# Minibinder design against a Helicobacter PH domain-containing protein

The target was a Helicobacter protein annotated as PH domain-containing, possibly represented here by just one domain. Its binding site combined mostly helical segments with adjoining loops, presenting hydrophobic side chains among polar and charged ones.

Target sequence: MNGTKKKEIESWLDSLKIALLESDSQKAFEITQNLPFNTDFIETIQHNDNDMLEYLNIAKELITQTIHLLHENKNSTRMQLDKIRQTRLFFM

Starting binder, 87 residues: MSEDERERRELRREVAEAMRGSGGGGTVPGVLLEIFSQLVDLEDEFLDLFDEEDYDEEFKEEIRARLERLDFYTFFALRALVRRIRQ

Structure prediction before any mutation:
Amino acid sequence: MNGTKKKEIESWLDSLKIALLESDSQKAFEITQNLPFNTDFIETIQHNDNDMLEYLNIAKELITQTIHLLHENKNSTRMQLDKIRQTRLFFM
Amino acid sequence: MSEDERERRELRREVAEAMRGSGGGGTVPGVLLEIFSQLVDLEDEFLDLFDEEDYDEEFKEEIRARLERLDFYTFFALRALVRRIRQ
């Protein structure tokens, strides 16, 4: 049970690392919106699981990097939203 | 606008108090609480873009609905974590 969740978290972390390495702020944001931390996980975690603490501290750092990326690239994020808006107008 | 924003600010304050009581990054629930608190900050970055830009209402409605679903999960997660830390 815990091994499966740790593999899910590890895969999520790898996906976020790749998005950040590519400086893909939209993909990084989307990955953070699909967290592997649901209510069942929260209710069953143990306070002093060192392996889990390591994974979660990495997650915290990567989310901090995502916030930093979005903040520094505010104009780039705006242009990405404008592209989505223009695509929708094109198909209307 | 102000009622949901007020609830988010109050929850952030409650989260900050819980993190001071947990000793920071020393426990799994404490680190998780910090992670979900960061997600609220991340969503605020996107919401600031909508306040600064004159997008059409159809696009704003689509993004708002997506964020409302994420806010709902985040809100439940933060409350559950605060309870776990207080126990």

All structures were modelled, so every effect on binding is a prediction rather than a measurement. Each candidate carried replacements in the binder and was compared with the baseline, the best design up to that point.

## Leu32Lys

Leu32Lys was predicted to diminish binding sharply and was discarded. On the binder's second helix, Leu32 had rested against target Phe37, Phe41 and Leu56. The lysine candidate could not be placed reliably on the target, probably because this hydrophobic patch offered nothing to compensate for burying a charge.

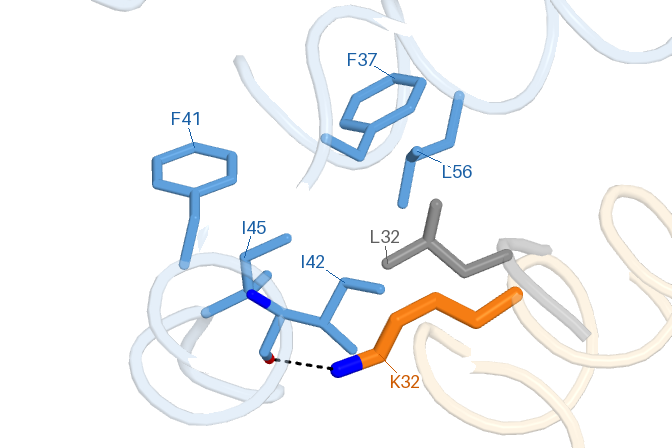
Leu32Lys near target Phe37, Phe41 and Leu56, with the old side chain gray, the new one orange and target residues blue. Only one of the repeated predictions is pictured each time, with dashes for its possible hydrogen bonds; a bond that most other predictions lack is treated as absent in the text.

## Val31Ala, Phe46Lys and Glu53Ser

Together, Val31Ala, Phe46Lys and Glu53Ser were predicted to be neutral, and the baseline stayed. On the second helix, Ala31 kept target Leu56 but lost Asn57, while Lys46 kept target Phe29 but lost Leu70 and Thr77. In the following loop, Ser53 gave up a salt bridge to target Arg78. A new hydrogen bond from binder Glu43 to target Gln33 may have offset some losses.

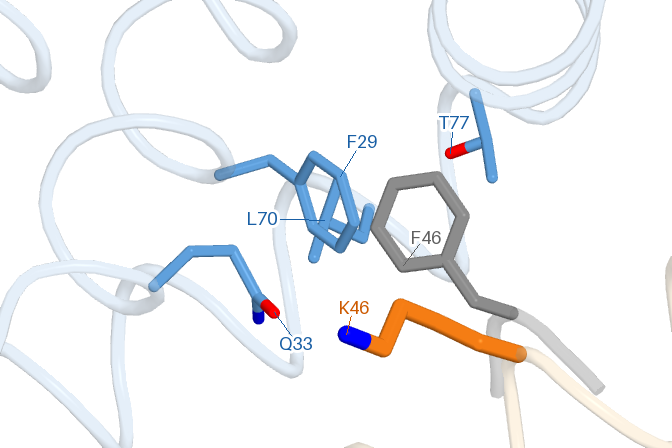
Phe46Lys beside target Phe29, Gln33, Leu70 and Thr77.

## Phe46Trp, Phe59Leu and Leu67Phe

The modelled interface was about as good with Phe46Trp, Phe59Leu and Leu67Phe, which were not kept. Of the phenylalanine's partners, Trp46 retained only target Leu70. On the third helix, Leu59 lost target Ile84 and Arg88, while Phe67 reached target Phe29. That aromatic contact may have compensated for the ring lost at position 59.

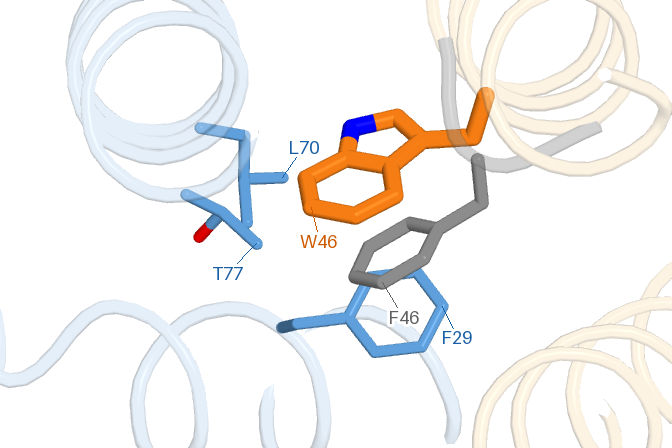
Phe46Trp among target Phe29, Leu70 and Thr77.

## Glu52Asp

Glu52Asp was computed to make little difference and was set aside. The loop glutamate had no lasting partner, whereas the shorter aspartate formed a salt bridge with target Arg78. Binder Glu58 meanwhile lost its bridge to target Arg88, suggesting an exchange of surface charge pairs with no net gain.

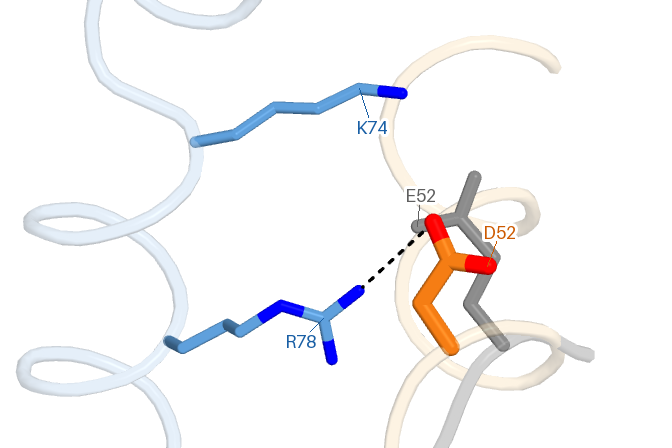
Glu52Asp near target Lys74 and Arg78.

## Val28Phe, Arg66Lys and Leu70Val

Val28Phe, Arg66Lys and Leu70Val were computed to be unfavorable as a set and were dropped. No dependable binding arrangement emerged. Val28, at the start of the second helix, had nestled among target Ile45, His47, Met52, Leu53 and Leu56, where a phenyl ring may have been too bulky. On the third helix, Arg66 had lacked a stable partner and binder Leu70 had touched target Gln33. No single replacement could be blamed.

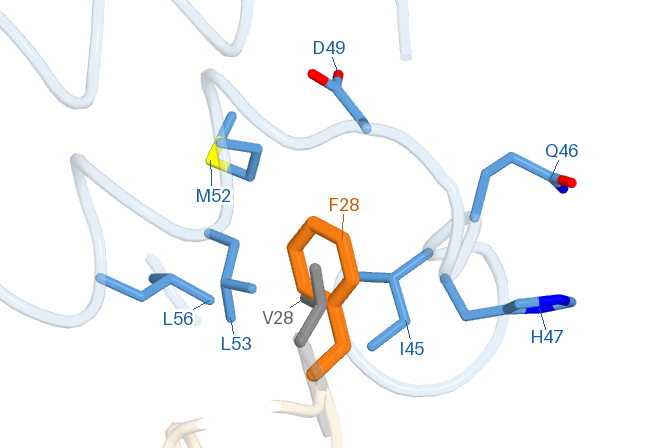
Val28Phe among target Ile45, His47, Met52, Leu53 and Leu56.

## Ala18Val, Gly30Thr and Thr74His

Ala18Val, Gly30Thr and Thr74His were predicted to boost binding, and all three entered the baseline. Positions 18 and 30, on the first and second helices, had no persistent target contact before or after. On the third helix, His74 grazed target Leu35, which threonine had not. These sparse contacts did not explain the gain.

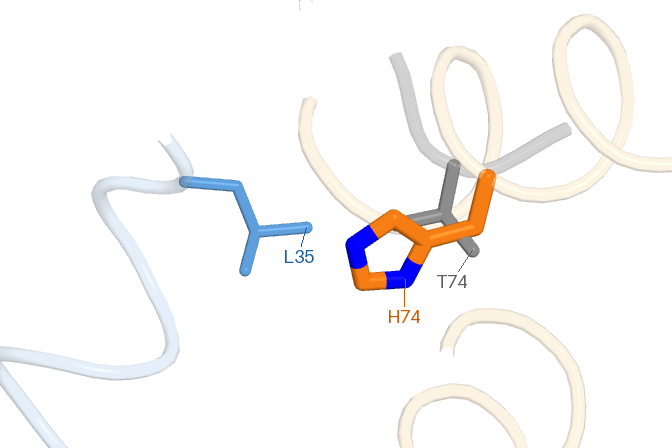
Thr74His next to target Leu35.

## Gly26Thr and Arg84His

Predicted binding held level with Gly26Thr and Arg84His, so the baseline stood. Loop position 26 only brushed target Leu53 with either residue. Near the binder's C-terminus, Arg84 had hydrogen-bonded to the backbone of target Ile42, Glu43 and Ile45, but the shorter histidine reached only Ile42. Binder Val28 also lost its backbone bond to target His47. New packing against target Ile45 and Thr39 may have balanced these losses.

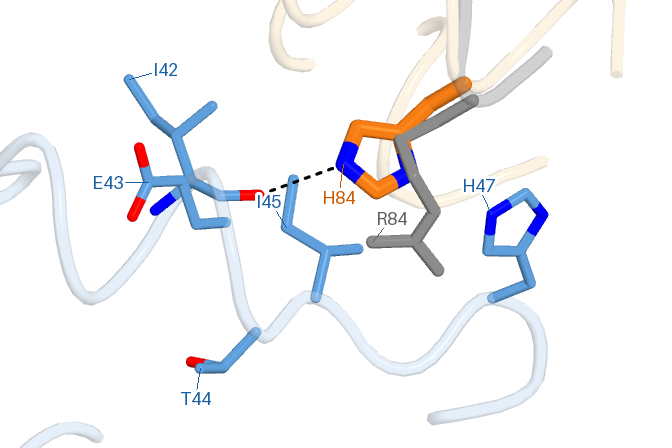
Arg84His alongside target Ile42, Glu43, Ile45 and His47.

## Thr27Leu and Gln38Asn

The pair Thr27Leu and Gln38Asn was predicted to be neutral and was not adopted. In the loop, Leu27 lay against target His47 as threonine had. On the second helix, Gln38 had contacted target Ile63 and hydrogen-bonded to Thr64, while asparagine, one carbon shorter, only skimmed them. Binder Arg84 gained a hydrogen bond to target His47, a possible compensation.

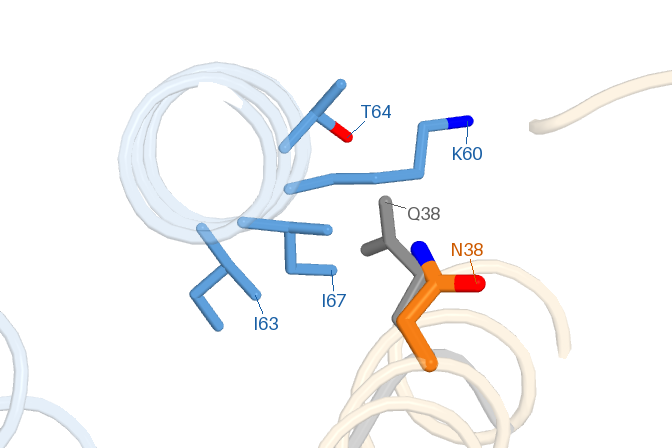
Gln38Asn facing target Lys60, Ile63, Thr64 and Ile67.

## Leu70Ser

Leu70Ser left the modelled interface about equally favorable and was not carried forward. Binder Leu70 had leaned against target Gln33, and serine hydrogen-bonded to that residue instead. A glutamine offers both methylene groups and a polar amide, which may explain why either side chain suited it.

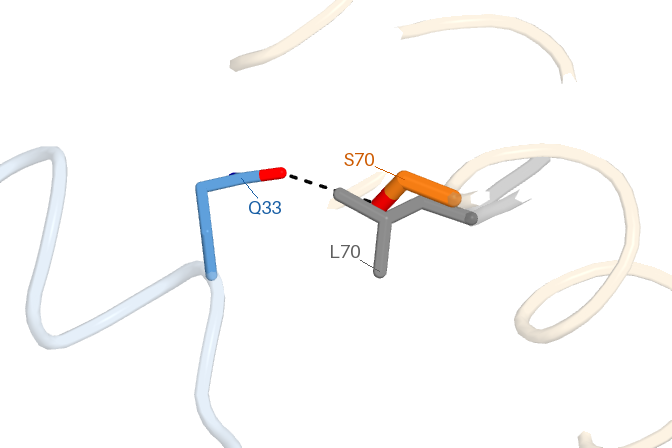
Leu70Ser opposite target Gln33.

## Tyr73Phe

Tyr73Phe was predicted to be beneficial and joined the baseline. On the third helix, the tyrosine had hydrogen-bonded to the backbone of target Phe37. Phenylalanine gave up that bond and settled against target Phe37, Asn38 and Ile42. Removing the hydroxyl probably freed the ring to fit more closely, without a polar group to accommodate.

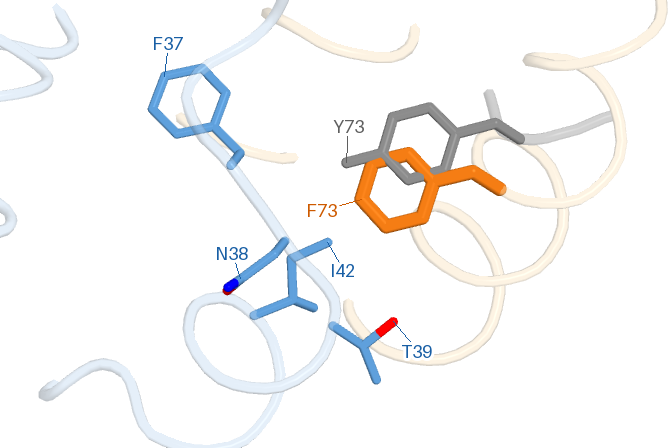
Tyr73Phe against target Phe37, Asn38, Thr39 and Ile42.

## Leu32Val, Leu67Met and Leu70Phe

The modelled interface deteriorated with Leu32Val, Leu67Met and Leu70Phe, and the candidate was dropped. Val32 still touched target Phe37, Phe41 and Leu56, Met67 made firmer contact with target Phe29, and Phe70 stayed against target Gln33. Elsewhere, binder Phe73 and Arg84 both lost their hold on target Ile42. The smaller valine may have filled its patch less well, but its effect was not isolated.

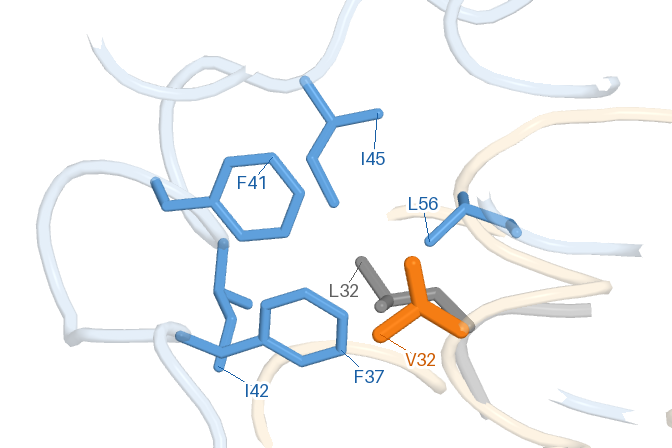
Leu32Val beside target Phe37, Phe41, Ile42 and Leu56.

## Leu39Pro, Glu45Met and Leu81Phe

Leu39Pro, Glu45Met and Leu81Phe were computed to be strongly unfavorable and were discarded. The candidate's position on the target was uncertain. Previously, binder Leu39 had contacted target Leu35 and Ile63, Glu45 had hydrogen-bonded to target His71, and binder Leu81 had touched target Ile42. Proline lacks the backbone NH that a helix needs and plausibly disrupted the middle of the second helix, though the other replacements may have contributed.

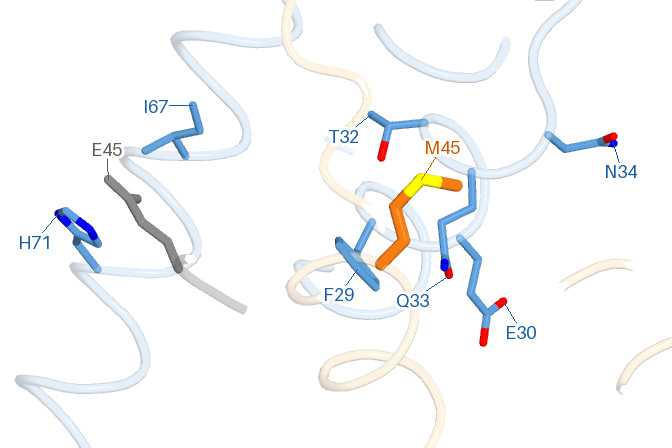
Glu45Met, with the variant laid onto the earlier design's pose, near target Phe29, Ile67 and His71.

## Ile35Met and Ala80Arg

With Ile35Met and Ala80Arg the modelled interface improved, and both were retained. On the second helix, Ile35 had touched target Leu56 and Lys60. The longer, flexible methionine left Leu56, kept Lys60 and reached Phe37, Ala59 and Ile63. On the third helix, Ala80 had only grazed target Ile42, whereas arginine formed a salt bridge with target Glu43. Broader packing and charge pairing were both plausible sources of the gain.

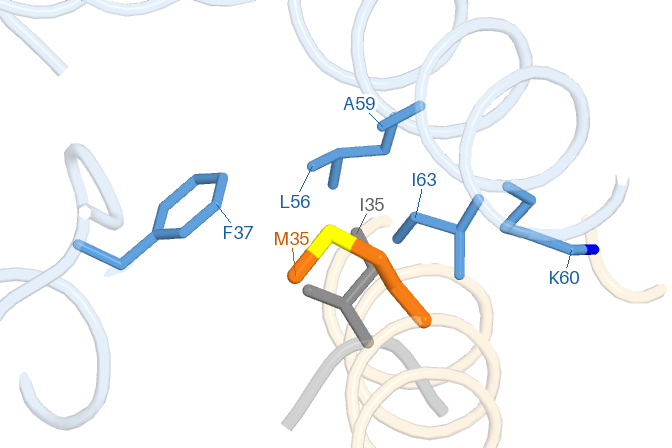
Ile35Met among target Phe37, Leu56, Ala59, Lys60 and Ile63.

## Val28Ala, Glu52His and Glu53Asp

Val28Ala, Glu52His and Glu53Asp were predicted to diminish binding and were not kept. Ala28 retained target Ile45 but lost His47, Asp49, Met52 and Leu53, along with the backbone hydrogen bond to His47. His52 lost the salt bridge that Glu52 made with target Lys74 in this baseline, while Asp53 made closer contact with target Arg78. An underfilled pocket at position 28 was a likely, though unproven, cause.

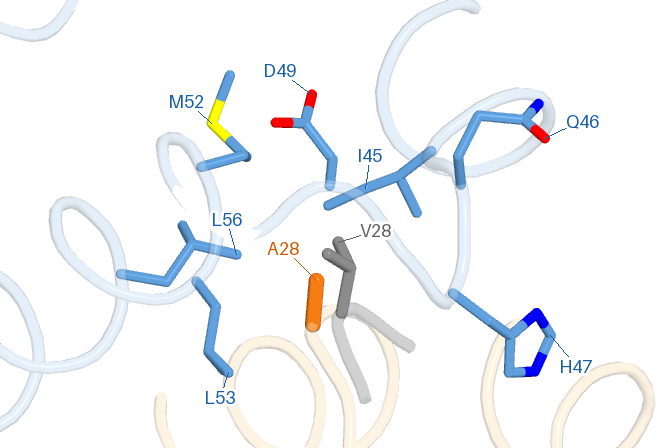
Val28Ala near target Ile45, His47, Asp49, Met52 and Leu53.

## Phe46Gln

On its own, Phe46Gln was predicted to be severely deleterious, leaving the baseline in place. Phe46 had contacted target Phe29 and Leu81, and glutamine kept only Phe29. Binder Gln38 and Leu42 lost contacts too, suggesting wider loosening along the helix. The amide may have suited this hydrophobic surface poorly. Yet lysine had been tolerated here, alongside other replacements in an earlier baseline, so losing the ring was not a complete explanation.

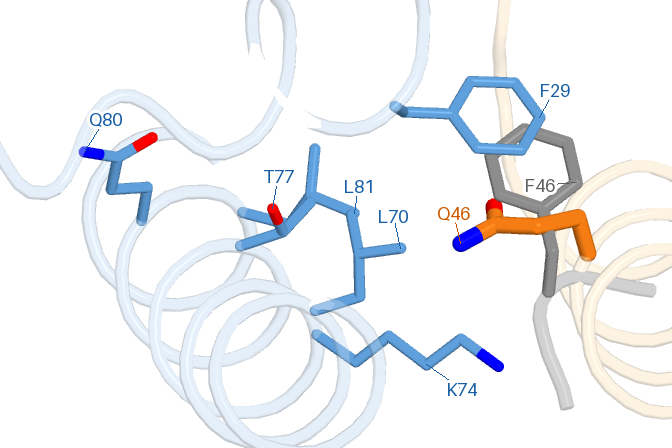
Phe46Gln near target Phe29, Leu70, Thr77 and Leu81.

## Phe46Tyr, Glu52Asp and Phe72Arg

The combination of Phe46Tyr, Glu52Asp and Phe72Arg was computed to be favorable and became the baseline. Tyr46 kept target Phe29 and Leu81, added Leu70, and both touched and hydrogen-bonded to Gln26. Asp52 lost the salt bridge to target Lys74, and third-helix position 72 had no regular partner with either residue. Tyrosine's pairing of a ring with a hydroxyl offered the likeliest explanation, although it was never tested alone.

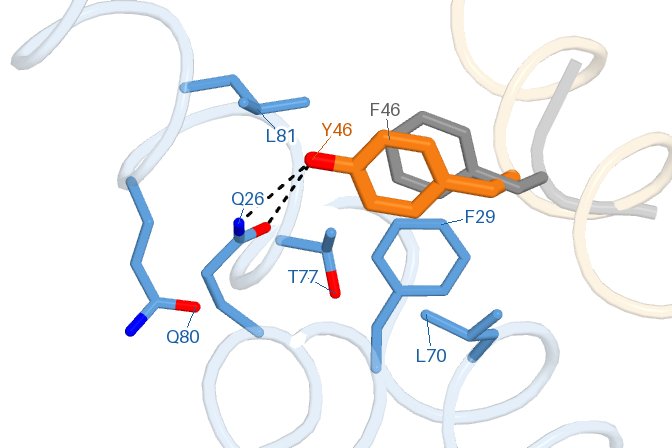
Phe46Tyr among target Gln26, Phe29, Leu70 and Leu81.

## Glu45Ala, Phe50Ile and Ala77Leu

Glu45Ala, Phe50Ile and Ala77Leu were predicted to be deleterious and were dropped. Ala45 lost the glutamate's hydrogen bond and close contact with target His71. Ile50, late in the second helix, gained target Leu81, and Leu77 on the third gained target Asn38 and Thr39. However, binder Met35, Phe36 and Leu42 each lost packing, so the additions may have come at the expense of the central fit.

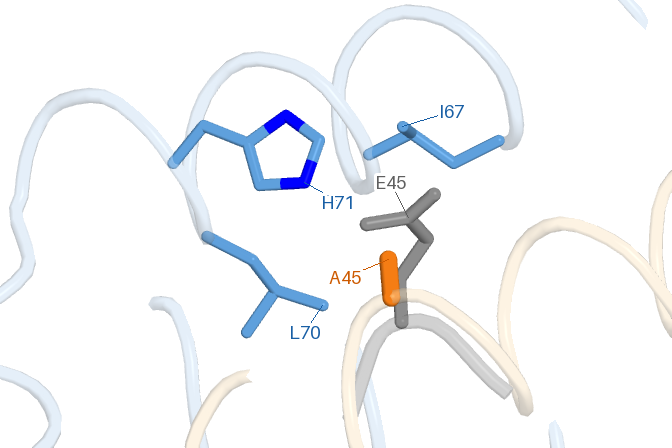
Glu45Ala facing target Ile67, Leu70 and His71.

## The resulting design

The best design carried Ala18Val, Gly30Thr, Ile35Met, Phe46Tyr, Glu52Asp, Phe72Arg, Tyr73Phe, Thr74His and Ala80Arg. It was predicted to bind far better than the starting binder, with a confidently modelled interface.

Final sequence: MSEDERERRELRREVAEVMRGSGGGGTVPTVLLEMFSQLVDLEDEYLDLFDDEDYDEEFKEEIRARLERLDRFHFFALRRLVRRIRQ

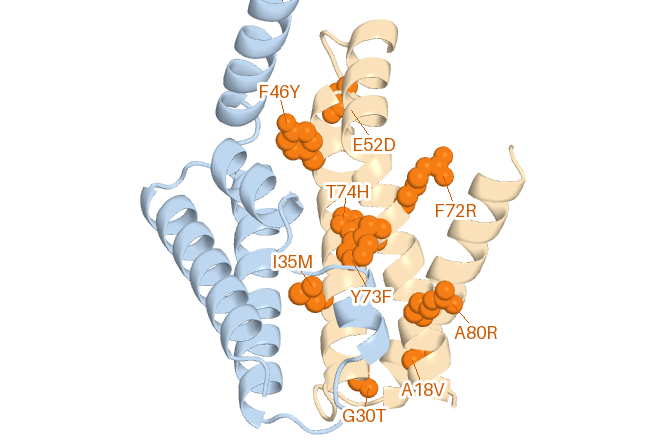
The final complex, with the target pale blue, the binder pale orange and side chains that differ from the start as orange spheres.

## What the target wants from a binder

The predictions favored a hydrophobic face along the binder's second helix. It began with a medium-sized Val28 beside target Ile45, Met52 and Leu53, and Leu32 against target Phe41 and Leu56. Flexible Met35 reached target Phe37 and Ile63, and Phe36, Leu39 and Leu42 continued the face. At position 46, the preferred design had an aromatic ring on target Phe29, Leu70 and Leu81, with a hydroxyl for Gln26. On the third helix, phenylalanine was favored over tyrosine at position 73, against target Phe37 and Ile42.

Polar contacts bordered this core: binder Glu34 with target Lys60, Gln38 with target Thr64, Glu45 with target His71, Arg80 with target Glu43, and Arg84 with the target backbone at Ile42 and Ile45. Binder positions 38, 52, 70 and 84 each accepted an alternative with little predicted change.

The clearest things to avoid were lysine at position 32 and glutamine at 46. Combined replacements also argued, less directly, against enlarging or shrinking Val28, shortening Leu32, removing Glu45 and putting proline in the second helix.